Client: The target is dihydroorotase from Polaribacter, possibly only one domain of it, and the binder is a nanobody. Here are both sequences, each numbered straight along its chain rather than by an antibody scheme.
Target: MKSYLITVLIVLGSLSLNAQETKIEVKKGDIFEIVKPSGNNYKHINFPRKNIILKKGGVLTNQTVNGKEVIVTKVTKKNNGSTKIKVKPTDGTGFYKVIKSVSINFEEAIKSGEIRVKEDS
Starting binder: QVQLVESGGGLVQAGGSLRLSCAASGRTFSIRIMGWFRQAPGKEREFVAAIILKINFPYYADSVKGRFTISRDNAKNTVYLQMNSLKPEDTAVYYCAADRDSLPTEFIERPDYWGQGTQVTVSS

In silico complex, binder last:
Amino acid sequence: MKSYLITVLIVLGSLSLNAQETKIEVKKGDIFEIVKPSGNNYKHINFPRKNIILKKGGVLTNQTVNGKEVIVTKVTKKNNGSTKIKVKPTDGTGFYKVIKSVSINFEEAIKSGEIRVKEDS
Amino acid sequence: QVQLVESGGGLVQAGGSLRLSCAASGRTFSIRIMGWFRQAPGKEREFVAAIILKINFPYYADSVKGRFTISRDNAKNTVYLQMNSLKPEDTAVYYCAADRDSLPTEFIERPDYWGQGTQVTVSS
């Protein structure tokens, strides 16, 4: 029983070490670019519903957000291992002109291509 | 101007493990994604795993999730593929690949640079 438990711990420890080495590295101040939505609308960027944007006097075209550079203002790691980030436009404008910040489901947004790491040009 | 060199391939029994390495050299400052593809005899080359280097973000083909782990060595421009619980269907030539764009879908479709490949053979 003890030797079996030691063997299981070694295997689990090895997997844990590999997972730690691949731990996602996102922090406050990181820069991303909003790209195109993965469907008709962005699925992993949590923009407000259209009626809320309109009530604030906003503009409802995705052209106002596609290509926008954003900076991370907060990172929240959830118990299930997923990451939520809060971002705002780096240019001081709003999303759809009026929305100052939004949250992003980080892993899904990256994997789907809705955001990308900002590249040095 | 980027060279990719794979190592660590070989023959292993089913259920066993191997670790592949890919070392990048040349103008590596422009590389944003590194990863692995494989090609089995008579089949098309398929995506296996990749990592977005700046954010240390790994992603995998469904067929290898939970068995394979990609990681990187920040000091050496090197990525590793730890392959556990290997099956005969994992037998293939494994290719390292790299891309200057940070979009996962573009890496899967057409990476910029390729290595020469390393053979992995899993016996039953």
How does the starting design sit?

Consultant: It uses two of its loops, CDR2 and CDR3. In CDR2, Ile55 packs against the target's Phe32, Phe106, Ile110 and Val117, and its backbone hydrogen-bonds with that of Glu25. Phe57 lies on Ile24, Glu107, Ile110 and Lys111. Between them, Asn56 hydrogen-bonds to the backbone of Glu21 and Lys23; Lys54 rests on Val117 and Pro58 on Thr22. In CDR3, Asp101 forms a salt bridge with Arg116 but sits near the like-charged Glu119. Ser102 hydrogen-bonds to the backbone of Val117, Leu103 packs on Gly113 and Arg116, and Pro104 on Ile110. All of this is modelled: the structures are computed, and every change in binding we discuss is a prediction, not a measurement.

Client: Take S30R + D101S first. What does this double mutant do?

Consultant: Ser30, in CDR1, has no steady target contact, while Asp101 has the salt bridge and the unfavorable neighbor just described. The mutant is a better predicted binder than the start, so it becomes the reference. Arg30 still finds no steady contact and Ser101 only grazes Glu119, but Ser102 now hydrogen-bonds to Glu119. Relief of the repulsion between Asp101 and Glu119 may outweigh the lost salt bridge, though the two mutations are not separated.

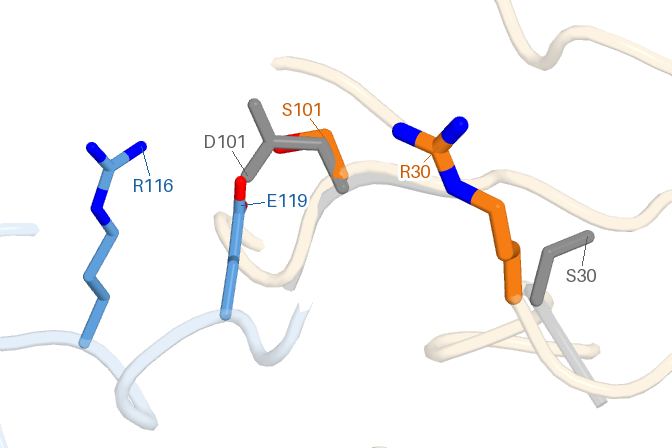
S30R + D101S near the target's Arg116 and Glu119, with old side chains in gray, new ones in orange and target residues in blue. Dashes in these pictures mark polar contacts in a single prediction; the description keeps to bonds found in a majority of the models.

Client: Next, K54Y + R100M + P104V. What is at stake there?

Consultant: In the reference, Lys54 packs on Val117 and pairs with Asp120, Arg100 lightly meets Glu119, and Pro104 covers Ile110. The triple mutant underperforms in silico, and the reference stays. Tyr54 keeps Val117 and hydrogen-bonds to the target's Asp30, Met100 still only brushes Glu119, and Val104 has no steady contact. Losing lysine's charge beside Asp120 is a plausible cost, but the three mutations can't be told apart.

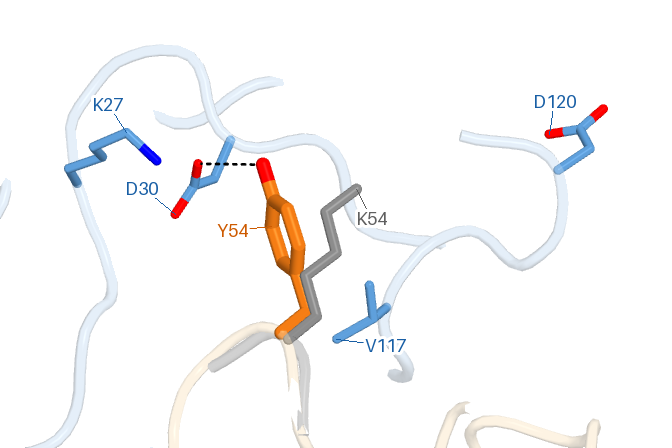
K54Y with the target's Lys27, Asp30, Val117 and Asp120.

Client: And R32P + S102A?

Consultant: Arg32, in CDR1, packs on Glu119 and hydrogen-bonds to the backbone of Asp120. Ser102 hydrogen-bonds to the backbone of Val117 and, through both side chain and backbone, to Glu119. Computed binding is essentially unchanged, so the reference stays. Pro32 touches nothing steadily and Ala102 packs on Arg116. The binder also shifts: Ile55 now packs on Glu25, and the backbone of Ser101 hydrogen-bonds to Arg116. These new contacts may compensate for the lost ones.

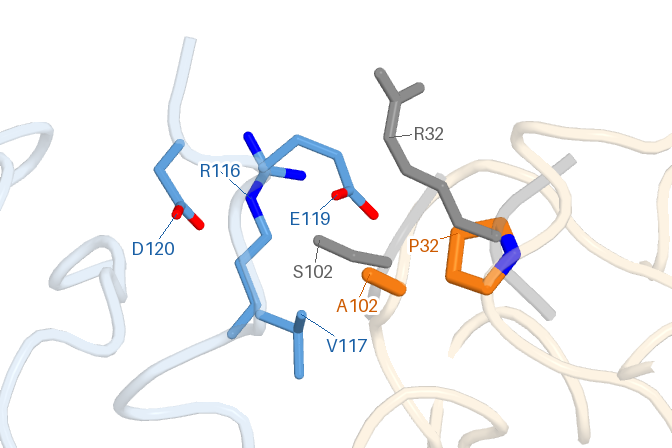
R32P + S102A with the target's Arg116, Val117, Glu119 and Asp120.

Client: Now a single mutation in CDR2, F57I. Can isoleucine stand in for the ring?

Consultant: Phe57 packs on Ile24, Glu107, Ile110 and Lys111. Predicted affinity falls steeply with isoleucine, and the reference is kept. The model can't place this mutant reliably, so there are no new contacts to read. The likely reason is that isoleucine lacks the size and flat face of the aromatic ring.

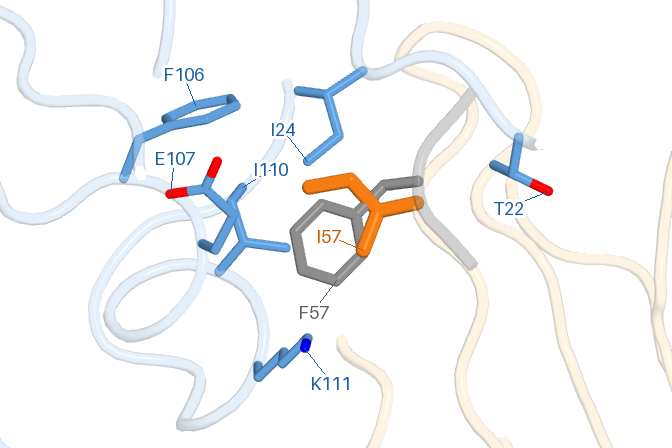
F57I with the target's Thr22, Ile24, Phe106, Glu107, Ile110 and Lys111.

Client: What about leucine there, in N56V + F57L + L103M?

Consultant: Asn56 hydrogen-bonds to the backbone of Lys23 and packs on Glu25; Phe57 has the contacts just listed, and Leu103 packs on Gly113 and Arg116. This mutant is a poorer predicted binder and is not carried forward. Leu57 and Met103 touch the same residues as their predecessors, while Val56 packs on Thr22, Lys23 and Glu25. Valine can't make asparagine's hydrogen bond, which may be part of the cost, but the trio doesn't show which mutation matters most.

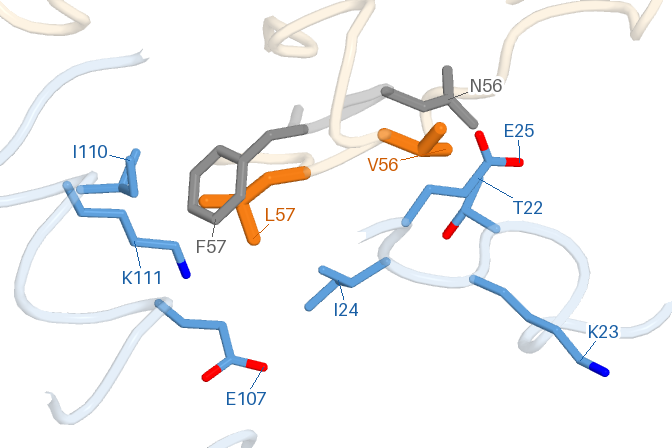
N56V + F57L with the target's Thr22, Lys23, Ile24, Glu25, Glu107, Ile110 and Lys111.

Client: Position 101 sits near Glu119. Does a positive charge do anything there, as in S101K?

Consultant: Ser101 makes only slight contact with Glu119. The mutation is predicted to be harmless but no improvement, so the reference stands. Lys101 meets Glu119 just as lightly. Elsewhere, Leu103 gains packing on Val35, while Arg32 loses Glu119 and Pro104 loses Ile110. Perhaps the lysine remains too loosely placed for its charge to count.

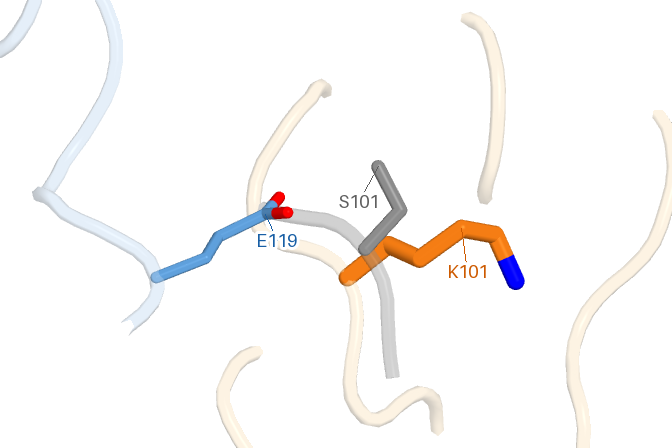
S101K beside the target's Glu119.

Client: Back to position 57, with F57V?

Consultant: The phenylalanine contacts are the same four: Ile24, Glu107, Ile110 and Lys111. Computed binding goes down by a large margin, and the reference remains. Val57 still reaches Ile24, Ile110 and Lys111 but not Glu107, and Pro104 comes off Ile110. Valine is probably too small to cover the surface that phenylalanine fills.

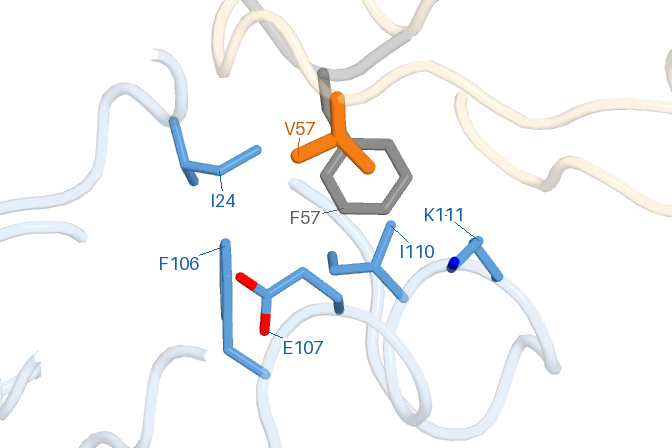
F57V with the target's Ile24, Phe106, Glu107, Ile110 and Lys111.

Client: And trimming two CDR3 side chains, R100T + S101G?

Consultant: Both Arg100 and Ser101 make only light contact with Glu119. Predicted affinity holds level, so there is no new reference. Thr100 and Gly101 touch Glu119 as faintly as before. The likely reason is that neither original side chain contributes much.

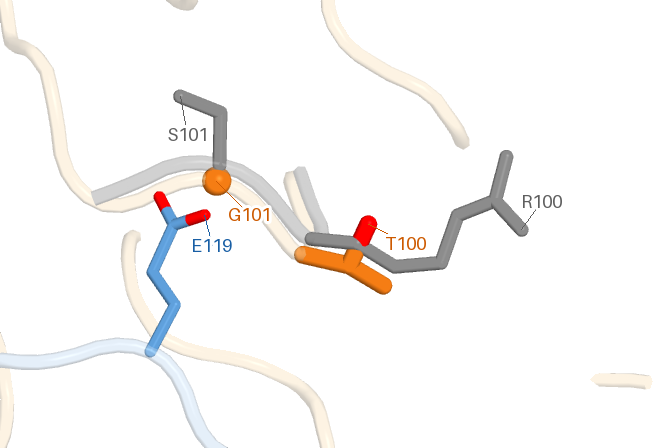
R100T + S101G beside the target's Glu119.

Client: N56V comes up again, this time as N56V + R100K. How does that look?

Consultant: Asn56 has its hydrogen bond to the backbone of Lys23 and its packing on Glu25; Arg100 just meets Glu119. The pair is predicted to be harmful, and the reference is unchanged. Val56 keeps only the packing on Glu25, and Lys100 meets Glu119 no more firmly than arginine did. The lost hydrogen bond is the clearest candidate, though the pair doesn't isolate it.

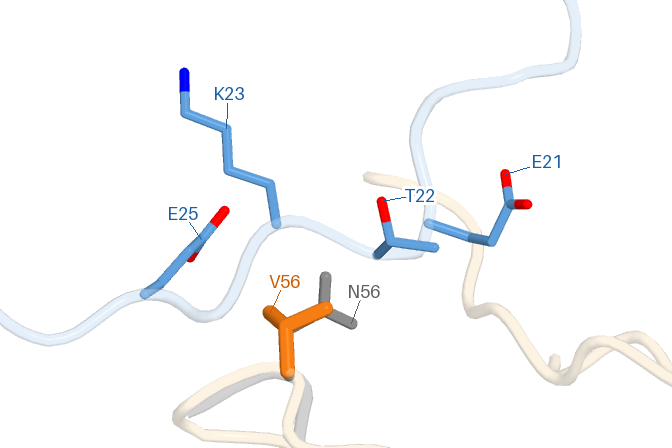
N56V with the target's Glu21, Thr22, Lys23 and Glu25.

Client: In CDR1, what does R32H do on its own?

Consultant: Arg32 packs on Glu119 and hydrogen-bonds to the backbone of Asp120. The mutant outperforms the reference in silico and replaces it. His32 still packs on Glu119 but gives up the hydrogen bond; Ser102 gains packing on Val117, and Pro104 loses its packing on Ile110. These contacts don't clearly explain the gain.

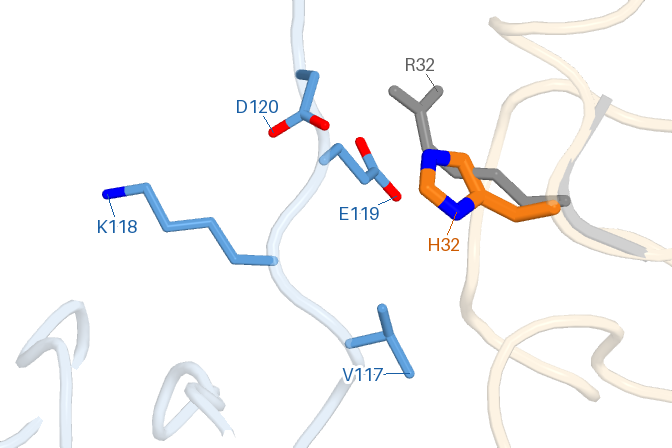
R32H with the target's Val117, Lys118, Glu119 and Asp120.

Client: With histidine at 32 in the reference, what about an acid at 57, F57D?

Consultant: Phe57 now packs on Ile24, Glu107 and Ile110. Predicted affinity falls heavily, and the reference stays. No dependable placement comes out of the model, so the new contacts are unknown. A short, charged side chain is likely a poor match for a spot lined by two isoleucines and an acid.

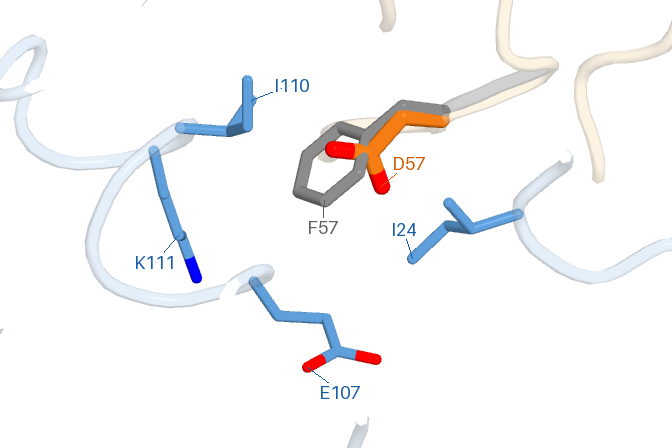
F57D, laid onto the earlier design's pose, with the target's Ile24, Glu107, Ile110 and Lys111.

Client: Its neighbor Ile55 is also buried. What happens with I55T?

Consultant: Ile55 packs on Phe32, Phe106, Ile110 and Val117, with its backbone bonded to that of Glu25. The threonine mutant is a far poorer predicted binder, so the reference holds. Thr55 keeps the backbone hydrogen bond and the two phenylalanines but loses Ile110 and Val117; Leu103 also comes away from Gly113. Threonine is smaller and more polar, which probably suits this greasy pocket badly.

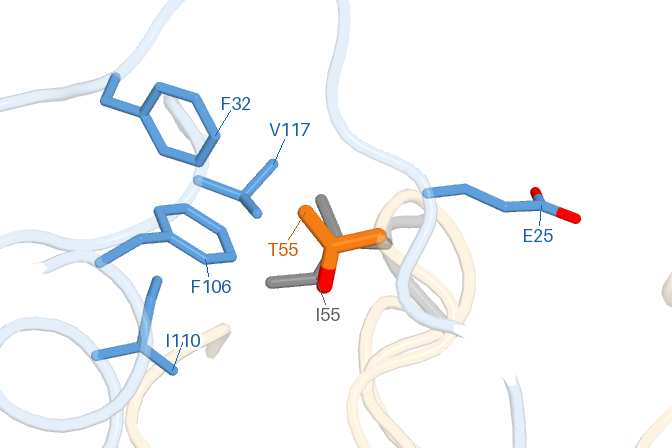
I55T with the target's Glu25, Phe32, Phe106, Ile110 and Val117.

Client: Then N56D + S102G + P104Y?

Consultant: Asn56 hydrogen-bonds to the backbone of Lys23. Ser102 hydrogen-bonds to the backbone of Val117 and to Glu119, and packs on both. Pro104 lightly meets Ile110 and Lys111. Computed binding drops sharply, and the reference is retained. The binder shifts: Asp56 sits close to the like-charged Glu25, Gly102 only skims Arg116 and Val117, and Tyr104 just reaches Lys111. The backbone of Ser101 does gain a hydrogen bond to Arg116. Repulsion at Glu25 may contribute, but the shares of the three mutations are unknown.

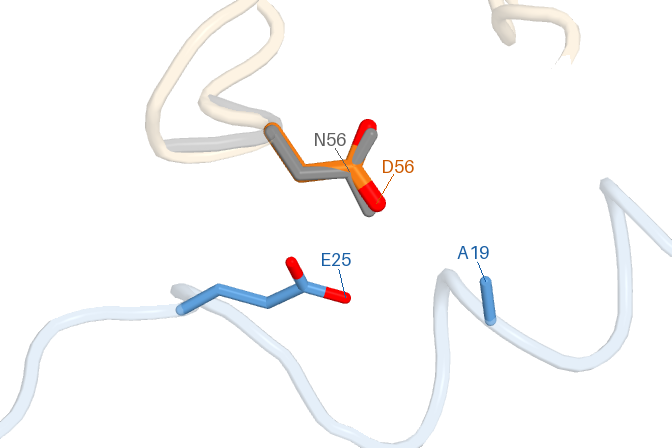
N56D near the target's Ala19 and Glu25, with the old binder laid onto the new pose.

Client: Does Leu103 tolerate a small trim, L103V?

Consultant: Leu103 packs on Gly113 and Arg116. The mutant is a poorer predicted binder, and the reference stays. Val103 keeps Arg116 but no longer reaches Gly113, plausibly because its side chain is shorter.

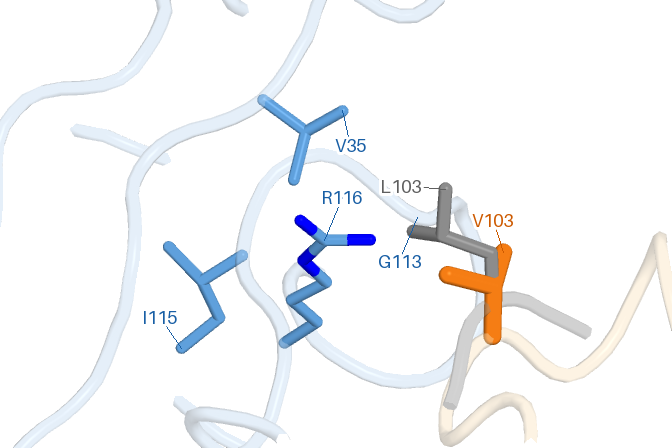
L103V with the target's Val35, Gly113, Ile115 and Arg116.

Client: And S101L + S102K?

Consultant: Ser101 barely contributes, whereas Ser102 holds the backbone of Val117 and Glu119. The double mutant is predicted to be strongly harmful, and the reference is kept. Leu101 packs on Glu119, but Lys102 finds no steady contact. Loss of serine's hydrogen bonds is the likeliest reason, though the mutations are not tested apart.

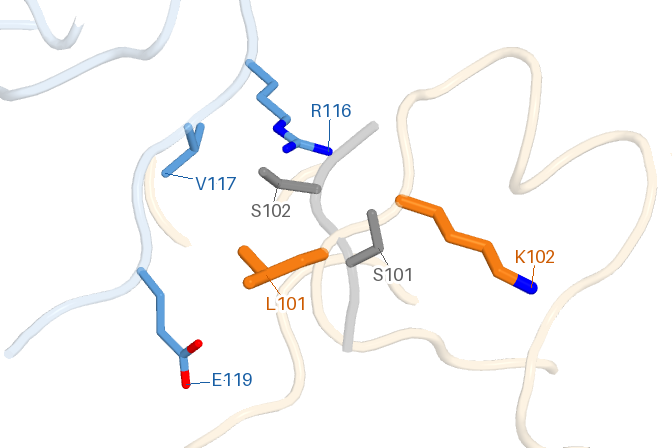
S101L + S102K with the target's Arg116, Val117 and Glu119.

Client: What of R30Y + H32Y + T105H?

Consultant: Arg30 and Thr105 have no steady contact, and His32 packs on Glu119. Computed binding goes up, and this mutant becomes the reference. Tyr32 packs on Val117 and Glu119 and hydrogen-bonds to the backbone of Asp120; Tyr30 lightly meets Ser121, and His105 touches nothing steadily. Phe29 now packs on Asp120, and Lys54 pairs with it. Tyr32 can offer both a ring and a polar group, a likely advantage, but the gain belongs to the trio.

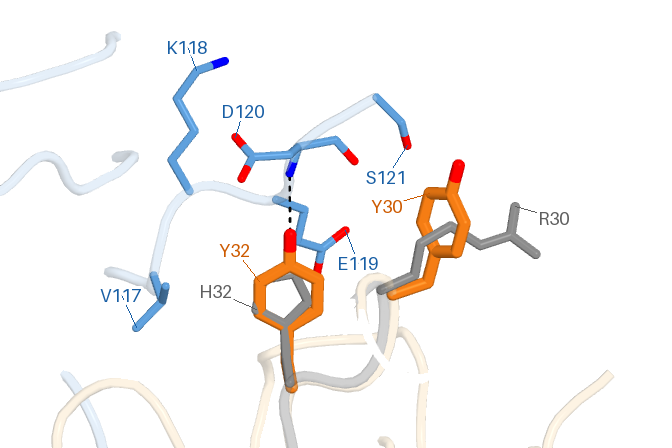
R30Y + H32Y with the target's Val117, Lys118, Glu119, Asp120 and Ser121.

Client: Which design is best overall, and what does this target want from a binder?

Consultant: The last mutant is the best, and a far better predicted binder than the start. It carries S30Y + R32Y + D101S + T105H relative to the starting design.
Final binder: QVQLVESGGGLVQAGGSLRLSCAASGRTFYIYIMGWFRQAPGKEREFVAAIILKINFPYYADSVKGRFTISRDNAKNTVYLQMNSLKPEDTAVYYCAADRSSLPHEFIERPDYWGQGTQVTVSS

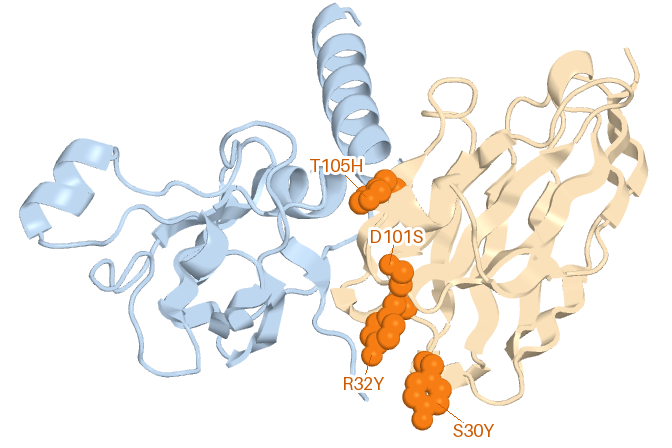
The whole final complex, with the target in pale blue, the binder in pale orange and the side chains that differ from the start as orange spheres.

Client: And the general lessons?

Consultant: The predictions favor a greasy center. Position 57 wants phenylalanine: isoleucine, valine and aspartate each cost a great deal alone, and leucine appears only in a losing trio. Position 55 wants a bulky greasy side chain such as isoleucine, since threonine fails badly there. Position 103 favors leucine over the shorter valine.

Around that center, polar contacts matter. Asparagine at 56 looks worth keeping, since every mutant that replaces it does worse, though always alongside other mutations. Serine at 102 looks useful but less certain: lysine and glycine appear in heavy losses, yet alanine appears in a mutant that breaks even.

Toward Glu119 and Asp120, the predictions favor an aromatic side chain at 32, where histidine helps alone and tyrosine helps in company. Lysine at 54 suits the acidic Asp120, though its replacement is tested only in a trio. Position 101 seems forgiving of serine, lysine or glycine. Avoid shrinking the greasy side chains, and be wary of acids facing Glu25 or Glu119, a caution that rests on combined mutations.